Researcher: How does an antibody grip a surface where positive and negative side chains crowd together between hydrophobic patches? This one belongs to the C-terminal region of Chryseobacterium TonB.

The target sequence: MKNFIIFLGIFLNITTFGQQKEVKNENPKSISEVPNLAELRTKMKLDDVVTQADTAPEFPGGMEAFYRTFGEKMDVIEEKSRKINVRVYFIVEKNGFVRYVTALGENKKHLQAAETAIRRMFVRWKPAMINNEPVRFLYTFPLALKKY

The starting antibody Fv, numbered sequentially along each chain: VH: DVQLQESGPSLVKPSQTLSLTCSVTGDSMFIIFWSWIRKFPGNRLEYMGYVFLTGLTNYNPSLKSRISITRDTSKNQYYLDLNSVTTEDTATYYCANNNFYYWGQGTLVTVSA VL: DIVLTQSPATLSVTPGNSVSLSCRASQSVYIDLHWYQQKSHESPRLLIKFASTSVSGIPSRFSGSGSGTDFTLSINSVETEDFGMYFCQQTQSRPHTFGGGTKLEIK

This is the structural model for those sequences.
Amino acid sequence: MKNFIIFLGIFLNITTFGQQKEVKNENPKSISEVPNLAELRTKMKLDDVVTQADTAPEFPGGMEAFYRTFGEKMDVIEEKSRKINVRVYFIVEKNGFVRYVTALGENKKHLQAAETAIRRMFVRWKPAMINNEPVRFLYTFPLALKKY
Amino acid sequence: DVQLQESGPSLVKPSQTLSLTCSVTGDSMFIIFWSWIRKFPGNRLEYMGYVFLTGLTNYNPSLKSRISITRDTSKNQYYLDLNSVTTEDTATYYCANNNFYYWGQGTLVTVSA
Amino acid sequence: DIVLTQSPATLSVTPGNSVSLSCRASQSVYIDLHWYQQKSHESPRLLIKFASTSVSGIPSRFSGSGSGTDFTLSINSVETEDFGMYFCQQTQSRPHTFGGGTKLEIK
């Protein structure tokens, strides 16, 4: 049982001599392209919510810091499952606070661990902006891990 | 249950590189962080750093230029390299994972001429 | 770096009595404070995570409280197996840091 595969949907590239590639934004291009949208609508209010903006919402220290902090806050998952396959959703509100934290997938323990990790972040984000006005922004990312 | 086991030399000369391996056995959890911690004589604990499952690392600034933490995903192992050691690096070295839920047994490394 | 100050440095107790161990942070760590036990010749064992959350397999006589800068580990009715070192750790800010420890010993 040797290999773990992770898919977070964001890649960082560091080049020699200080050049950097922009971190790819894998957020859906529109609300209609959000995975599991029908189920998600039963769990959160999506009125006036966007998935793209002039300025994306930003966690303190950037999205790299967000993913590391997510990992740091995630509980140990002890079970026989050979994989974790969860998609996490939340809204960054206009005031920078996160609401409607929702994880979807088949395993309730994995959902709870992912949601708890987000809720343990007592942090105010920079909100997303369109035309210098804050907007409600739906962020989503996959969490996929396998044991081989 | 998951078990972690440190391995490597127990004696290293000053100016050399300290190299340790953590072997992970068992199959009951997903590991997200691979961390190294050391305990100095006198019971002071120091968090040395981690490698995250994306390959991103975070090192204690006091060790930045000397430390490297890497992993081999095919062997279920991860490694500590600490360059240019001095006698002040004498400590018990622990590997640990996932918010330190599991710790290895520790290995004493003495740095001495 | 965030400094964690544990007090007292040594605590002598008769088995059966209850004790409280203090950990004070130099700045707020919110709830990102964890407690460990380390007995002689053993590795540390996590007792309490995120200030007050219980850990599977840890006796219920161990409990944690506090937030911000002041944290307490309580051991209700200390047993002989509880003697050893106790450390707090913060994970709010990098580098993650540990307190200097409290030695719990038989009176």

Modeller: Every structure here is a computed model, and effects on binding are inferred from those models, not measured.

Researcher: Take heavy-chain D27->Y + M29->V + F33->W + Y101->V. On the target, these residues contact R82 and K147, V76, G71 and E72, and V76 and E78, respectively.

Modeller: That candidate is predicted to bind more weakly. The antibody shifts, and heavy-chain Y27 lies against target K80 and K147. Target R82 loses its salt bridge and its packing with heavy-chain F30, which may explain the decline.

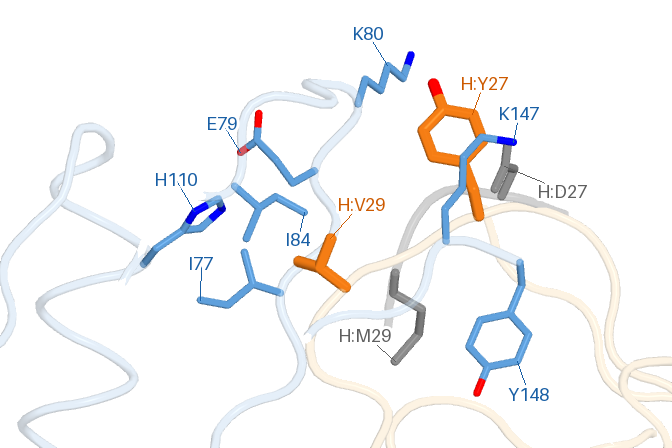
Heavy-chain M29->V + D27->Y near target I77, K80 and K147, with old side chains gray, new ones orange and target residues blue. These views use one predicted model apiece and draw its polar contacts as dashes; some don't hold up in repeat predictions, and the text doesn't count them.

Researcher: And heavy-chain T57->I? The threonine only grazes target R68.

Modeller: Predicted binding is essentially unchanged. Isoleucine is just as peripheral, so we keep the starting design.

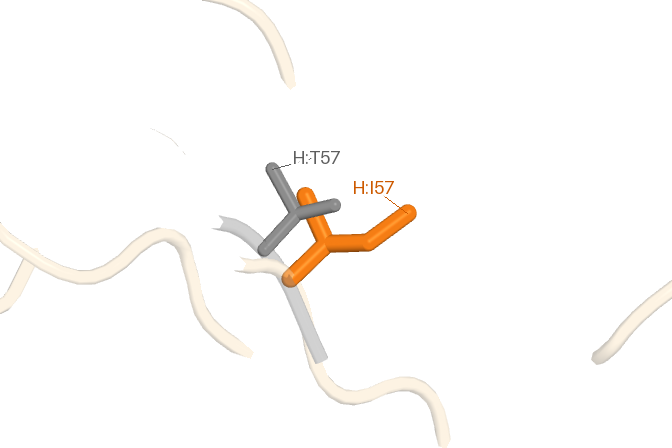
Heavy-chain T57->I, with no target residue near enough to draw.

Researcher: What about heavy-chain F33->Y + L53->I + T54->S + L56->R? The originals cover target G71, E72, I6, L8 and E64.

Modeller: It is predicted to bind far more weakly. No reliable placement emerges, so contacts cannot tell us why.

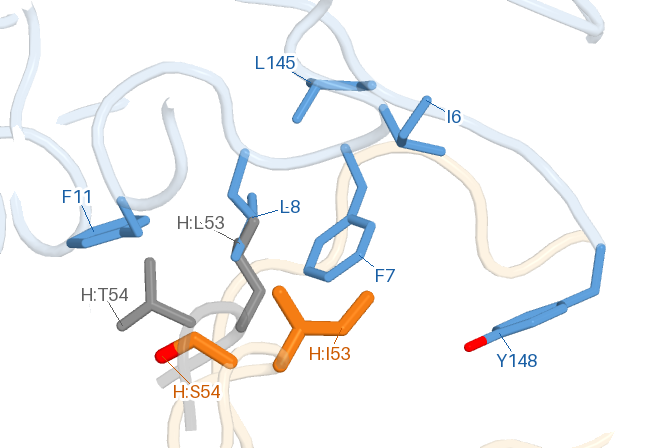
Heavy-chain L53->I + T54->S near target I6, L8 and F11.

Researcher: Consider heavy-chain M29->S + F30->Y with light-chain D32->S + R94->Y. The heavy-chain pair touches target V76 and the strands around I84 and L145; the light-chain pair forms salt bridges with target K73 and E72.

Modeller: Modelled binding stays about level, and the changes are dropped. Hydrogen bonds replace both salt bridges, and heavy-chain Y30 moves to target I5. New contacts with target R68 in the shifted pose may compensate.

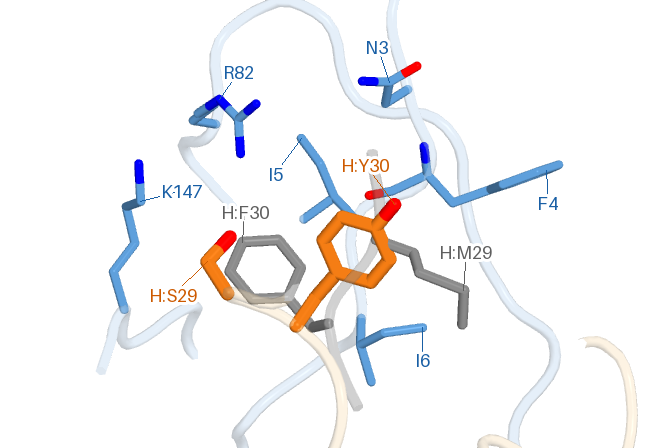
Heavy-chain F30->Y + M29->S near target I5, R82 and K147.

Researcher: Suppose heavy-chain M29->S + F30->Y comes with heavy-chain L56->S + Y101->K, where the originals touch target E64, V76 and E78.

Modeller: Then the antibody is predicted to bind more weakly. Its position is too uncertain to assign a cause.

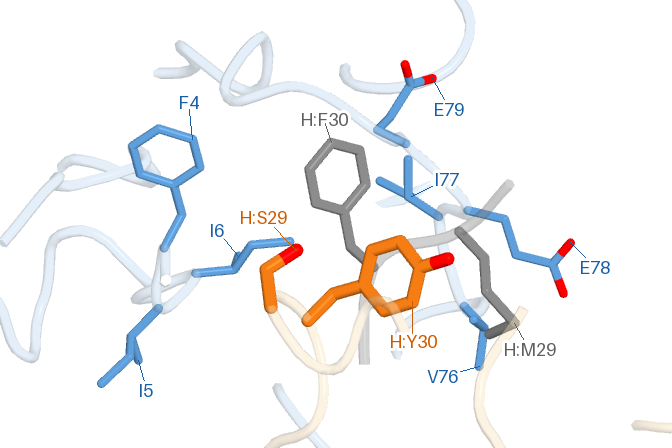
Heavy-chain F30->Y + M29->S near target I5, V76 and I77.

Researcher: What does light-chain D32->N do alone? The aspartate pairs with target K73.

Modeller: This candidate is predicted to bind far more tightly and becomes the best design so far. Asparagine hydrogen-bonds to target K73 and the R120 backbone, while light-chain T91 and Q92 gain bonds to target K73 and the M121 backbone. An amide can donate hydrogen bonds as well as accept them, which probably supports a network that aspartate cannot.

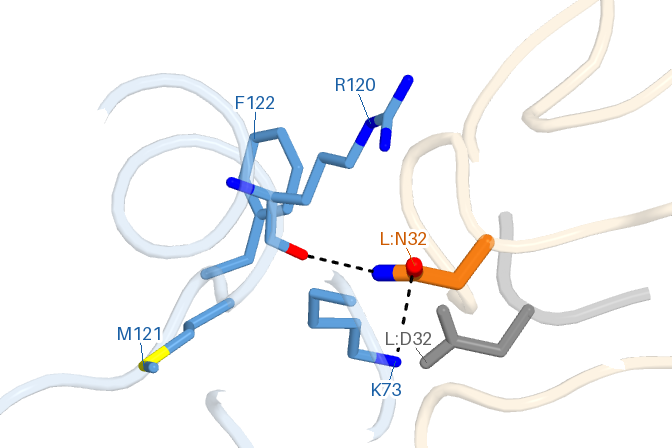
Light-chain D32->N among target K73, R120, M121 and F122.

Researcher: On that background, what of heavy-chain I32->L + L56->S + N98->S with light-chain R94->Y? The heavy-chain residues meet target G71, E64 and, faintly, V76. The arginine bonds to target T69 and E72 but sits near R68.

Modeller: It is predicted to bind more tightly, and all four changes carry forward. Heavy-chain L32 additionally reaches target M74, and heavy-chain S56 hydrogen-bonds to target E64. Light-chain Y94 makes no lasting contact but removes a positive charge beside target R68. Any of these might contribute.

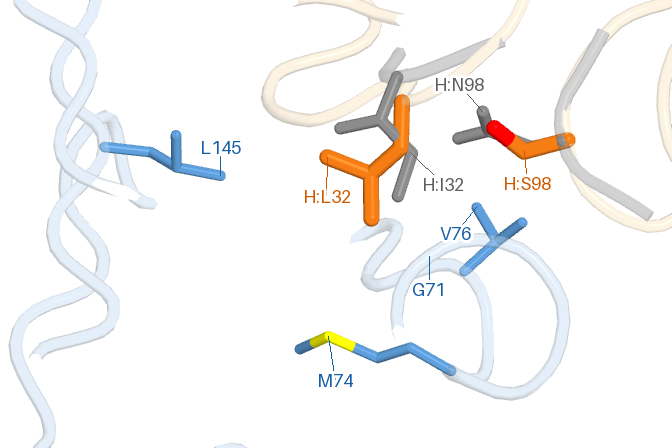
Heavy-chain I32->L + N98->S near target G71, M74 and V76.

Researcher: Next is heavy-chain M29->I + F33->V + S56->G with light-chain N32->D. The current residues contact target K147, G71, E72, E64, K73 and R120.

Modeller: Predicted binding is much weaker. Light-chain D32 regains its salt bridge but lacks the bond to target R120. In a shifted pose, heavy-chain I29 meets target I77 and I84, while heavy-chain F30 leaves target K83, I84 and L145. Both losses plausibly matter.

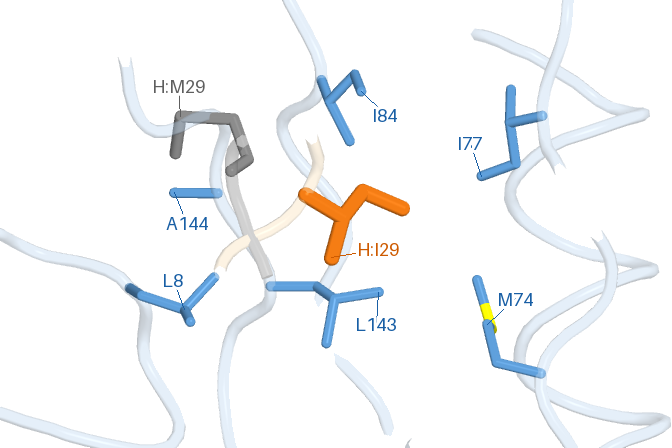
Heavy-chain M29->I near target M74, I77 and I84.

Researcher: And heavy-chain D27->L + S56->T + N58->W with light-chain H96->N? The first two bond to target R82 and E64; the others skim target E72.

Modeller: The candidate is predicted to bind more weakly. Heavy-chain L27 trades the salt bridge for the target's N-terminal residues, and heavy-chain F30 slips off target K83 and L145, probably a poor exchange.

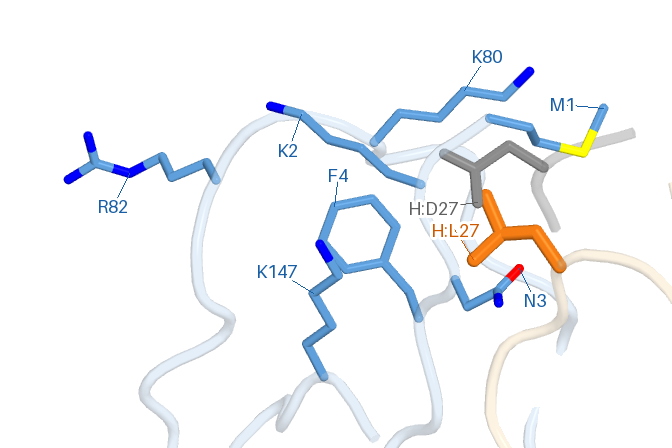
Heavy-chain D27->L near target M1, F4 and R82.

Researcher: How about heavy-chain M29->S + F33->G with light-chain Y30->E + N32->S? Their target partners are K147, G71, E72, F122, K73 and R120.

Modeller: Much weaker binding is predicted, without a dependable pose. Losing the light-chain amide could contribute, but no change is isolated.

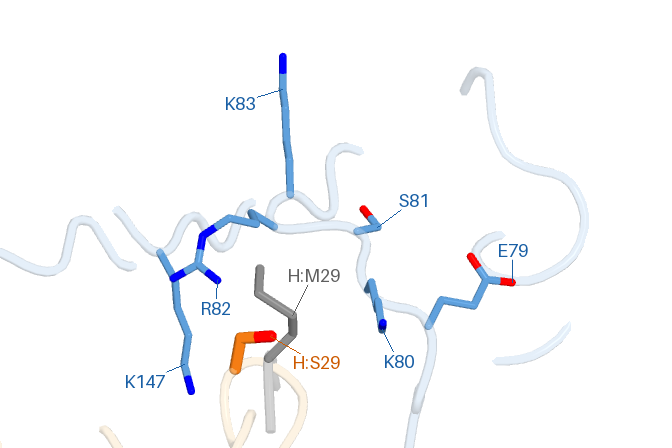
Heavy-chain M29->S, overlaid on the earlier pose, near target R82 and K147.

Researcher: What about just heavy-chain N58->T? The asparagine brushes target R68 and E72.

Modeller: The prediction hardly moves, so it is not kept. Threonine hydrogen-bonds to target R68, but heavy-chain L32 loses target M74, perhaps cancelling the gain.

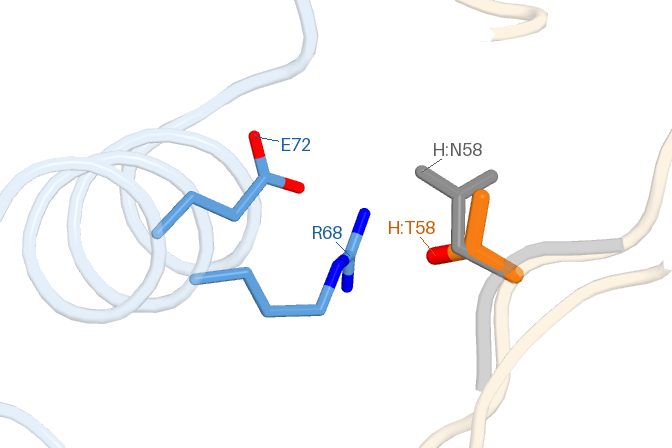
Heavy-chain N58->T beside target R68 and E72.

Researcher: Take heavy-chain F33->Y + Y50->A + S98->D with light-chain Y30->Q. The three rings cover target G71, E72, R68 and F122; the serine grazes target V76.

Modeller: That is predicted to bind far more weakly. Stripping away aromatic packing may be responsible, though the complex is too uncertain to show it.

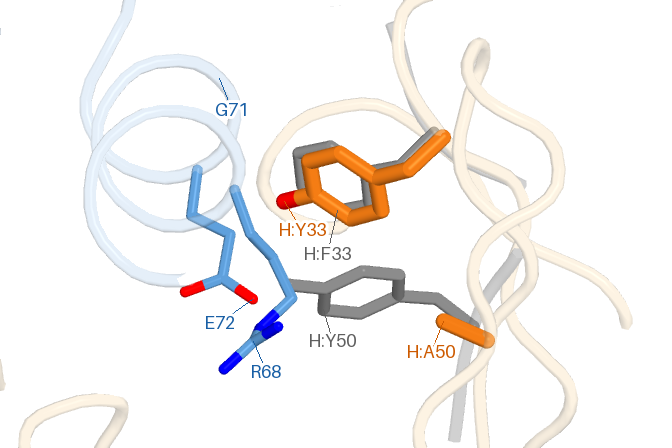
Heavy-chain F33->Y + Y50->A near target R68, G71 and E72.

Researcher: And heavy-chain S28->F + S98->G + Y102->L with light-chain I31->Y? The first bonds through its backbone to target K147, the next two skim target V76, and the isoleucine rests against target F122.

Modeller: Modelled binding weakens. Light-chain Y31 retains target F122, but heavy-chain F28 finds no steady partner. The antibody shifts, pulling heavy-chain F30 off target K83 and I84, a likely cost.

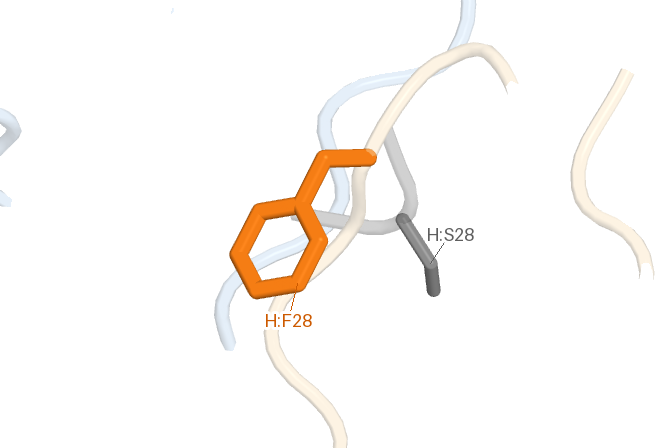
Heavy-chain S28->F, with no target residue within drawing range.

Researcher: What happens with heavy-chain L53->W and light-chain N32->Y + F50->W + Q92->S? The leucine touches target I6 and L8; the others hold target K73 and R120 through F122.

Modeller: Predicted binding falls sharply, and no trustworthy arrangement appears. Larger rings might crowd the light-chain hydrogen bonds, but that is conjecture.

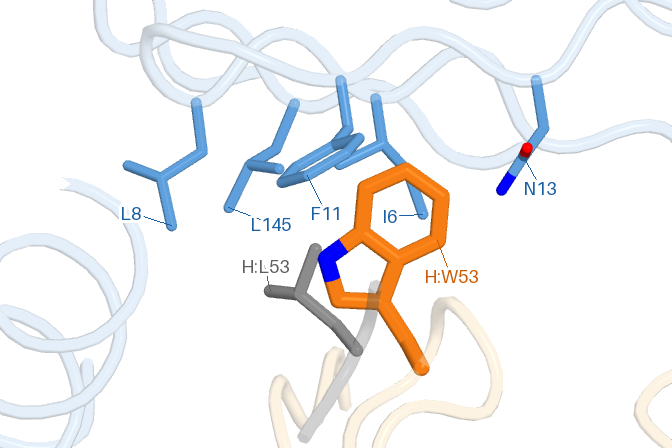
Heavy-chain L53->W, overlaid on the earlier pose, near target I6, L8 and F11.

Researcher: Consider heavy-chain M29->P + F33->G + N58->T with light-chain T53->E. The methionine's backbone bonds to target K147, the phenylalanine covers target G71 and E72, and the others make little or no contact.

Modeller: This is predicted to bind more tightly and becomes the best design so far. The pose shifts: heavy-chain P29 meets target V76, heavy-chain T58 hydrogen-bonds to target R68, and light-chain E53 forms a salt bridge with target R120, despite nearby target D75. Heavy-chain G33 has no steady contact, but the space it leaves may help heavy-chain L32 reach target F70. Credit belongs to the combination.

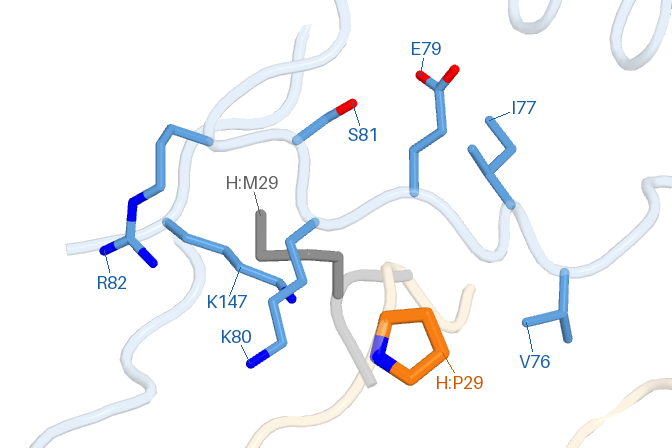
Heavy-chain M29->P near target V76, I77 and K147.

Researcher: From there, heavy-chain S28->E + F30->L + F52->L with light-chain Y94->G? On the target, these contact K147, the strand patch, Y67, R68, G71 and E72.

Modeller: It is predicted to bind more weakly. Heavy-chain L30 misses target L145 and K146, heavy-chain L52 retains only target R68, and light-chain G94 loses target E72. The smaller side chains probably cover too little surface.

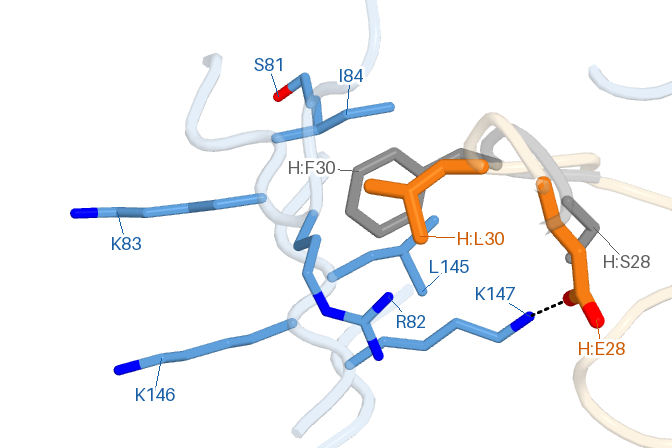
Heavy-chain F30->L + S28->E near target I84, L145 and K147.

Researcher: Which design is best overall?

Modeller: The one carrying heavy-chain M29->P + I32->L + F33->G + L56->S + N58->T + N98->S and light-chain D32->N + T53->E + R94->Y. It is predicted to bind far more tightly than the start, with a confidently modelled interface.

Its sequence: VH: DVQLQESGPSLVKPSQTLSLTCSVTGDSPFILGWSWIRKFPGNRLEYMGYVFLTGSTTYNPSLKSRISITRDTSKNQYYLDLNSVTTEDTATYYCANSNFYYWGQGTLVTVSA VL: DIVLTQSPATLSVTPGNSVSLSCRASQSVYINLHWYQQKSHESPRLLIKFASESVSGIPSRFSGSGSGTDFTLSINSVETEDFGMYFCQQTQSYPHTFGGGTKLEIK

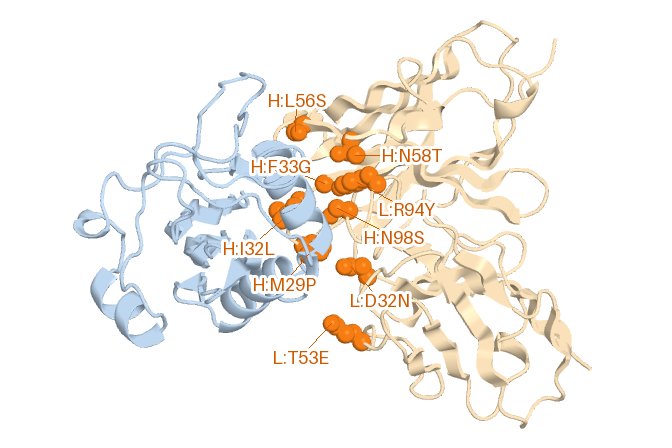
The final complex, target pale blue and binder pale orange, with side chains that differ from the start as orange spheres.

Researcher: So what does this target want?

Modeller: The predictions most clearly favor a neutral amide at light-chain 32, linking target K73 to the R120 backbone. Around it, light-chain T91 and Q92 supply hydrogen bonds, Y30, I31 and F50 supply packing, and E53 supplies a countercharge.

With less certainty, since those changes come in groups, they favor heavy-chain phenylalanine at 30 across the target strands, leucine at 32 against target F70 and M74, and aromatics at 50 and 52 along the helix. Small hydroxyl side chains at heavy-chain 56 and 58 suit target R68, while heavy-chain P29, Y101 and Y102 cover target V76. Heavy-chain 33 can do without a ring.

They generally disfavor combinations that disturb the light-chain amide network, shrink the aromatics at heavy-chain 50 and 52, or draw heavy-chain F30 off the strands.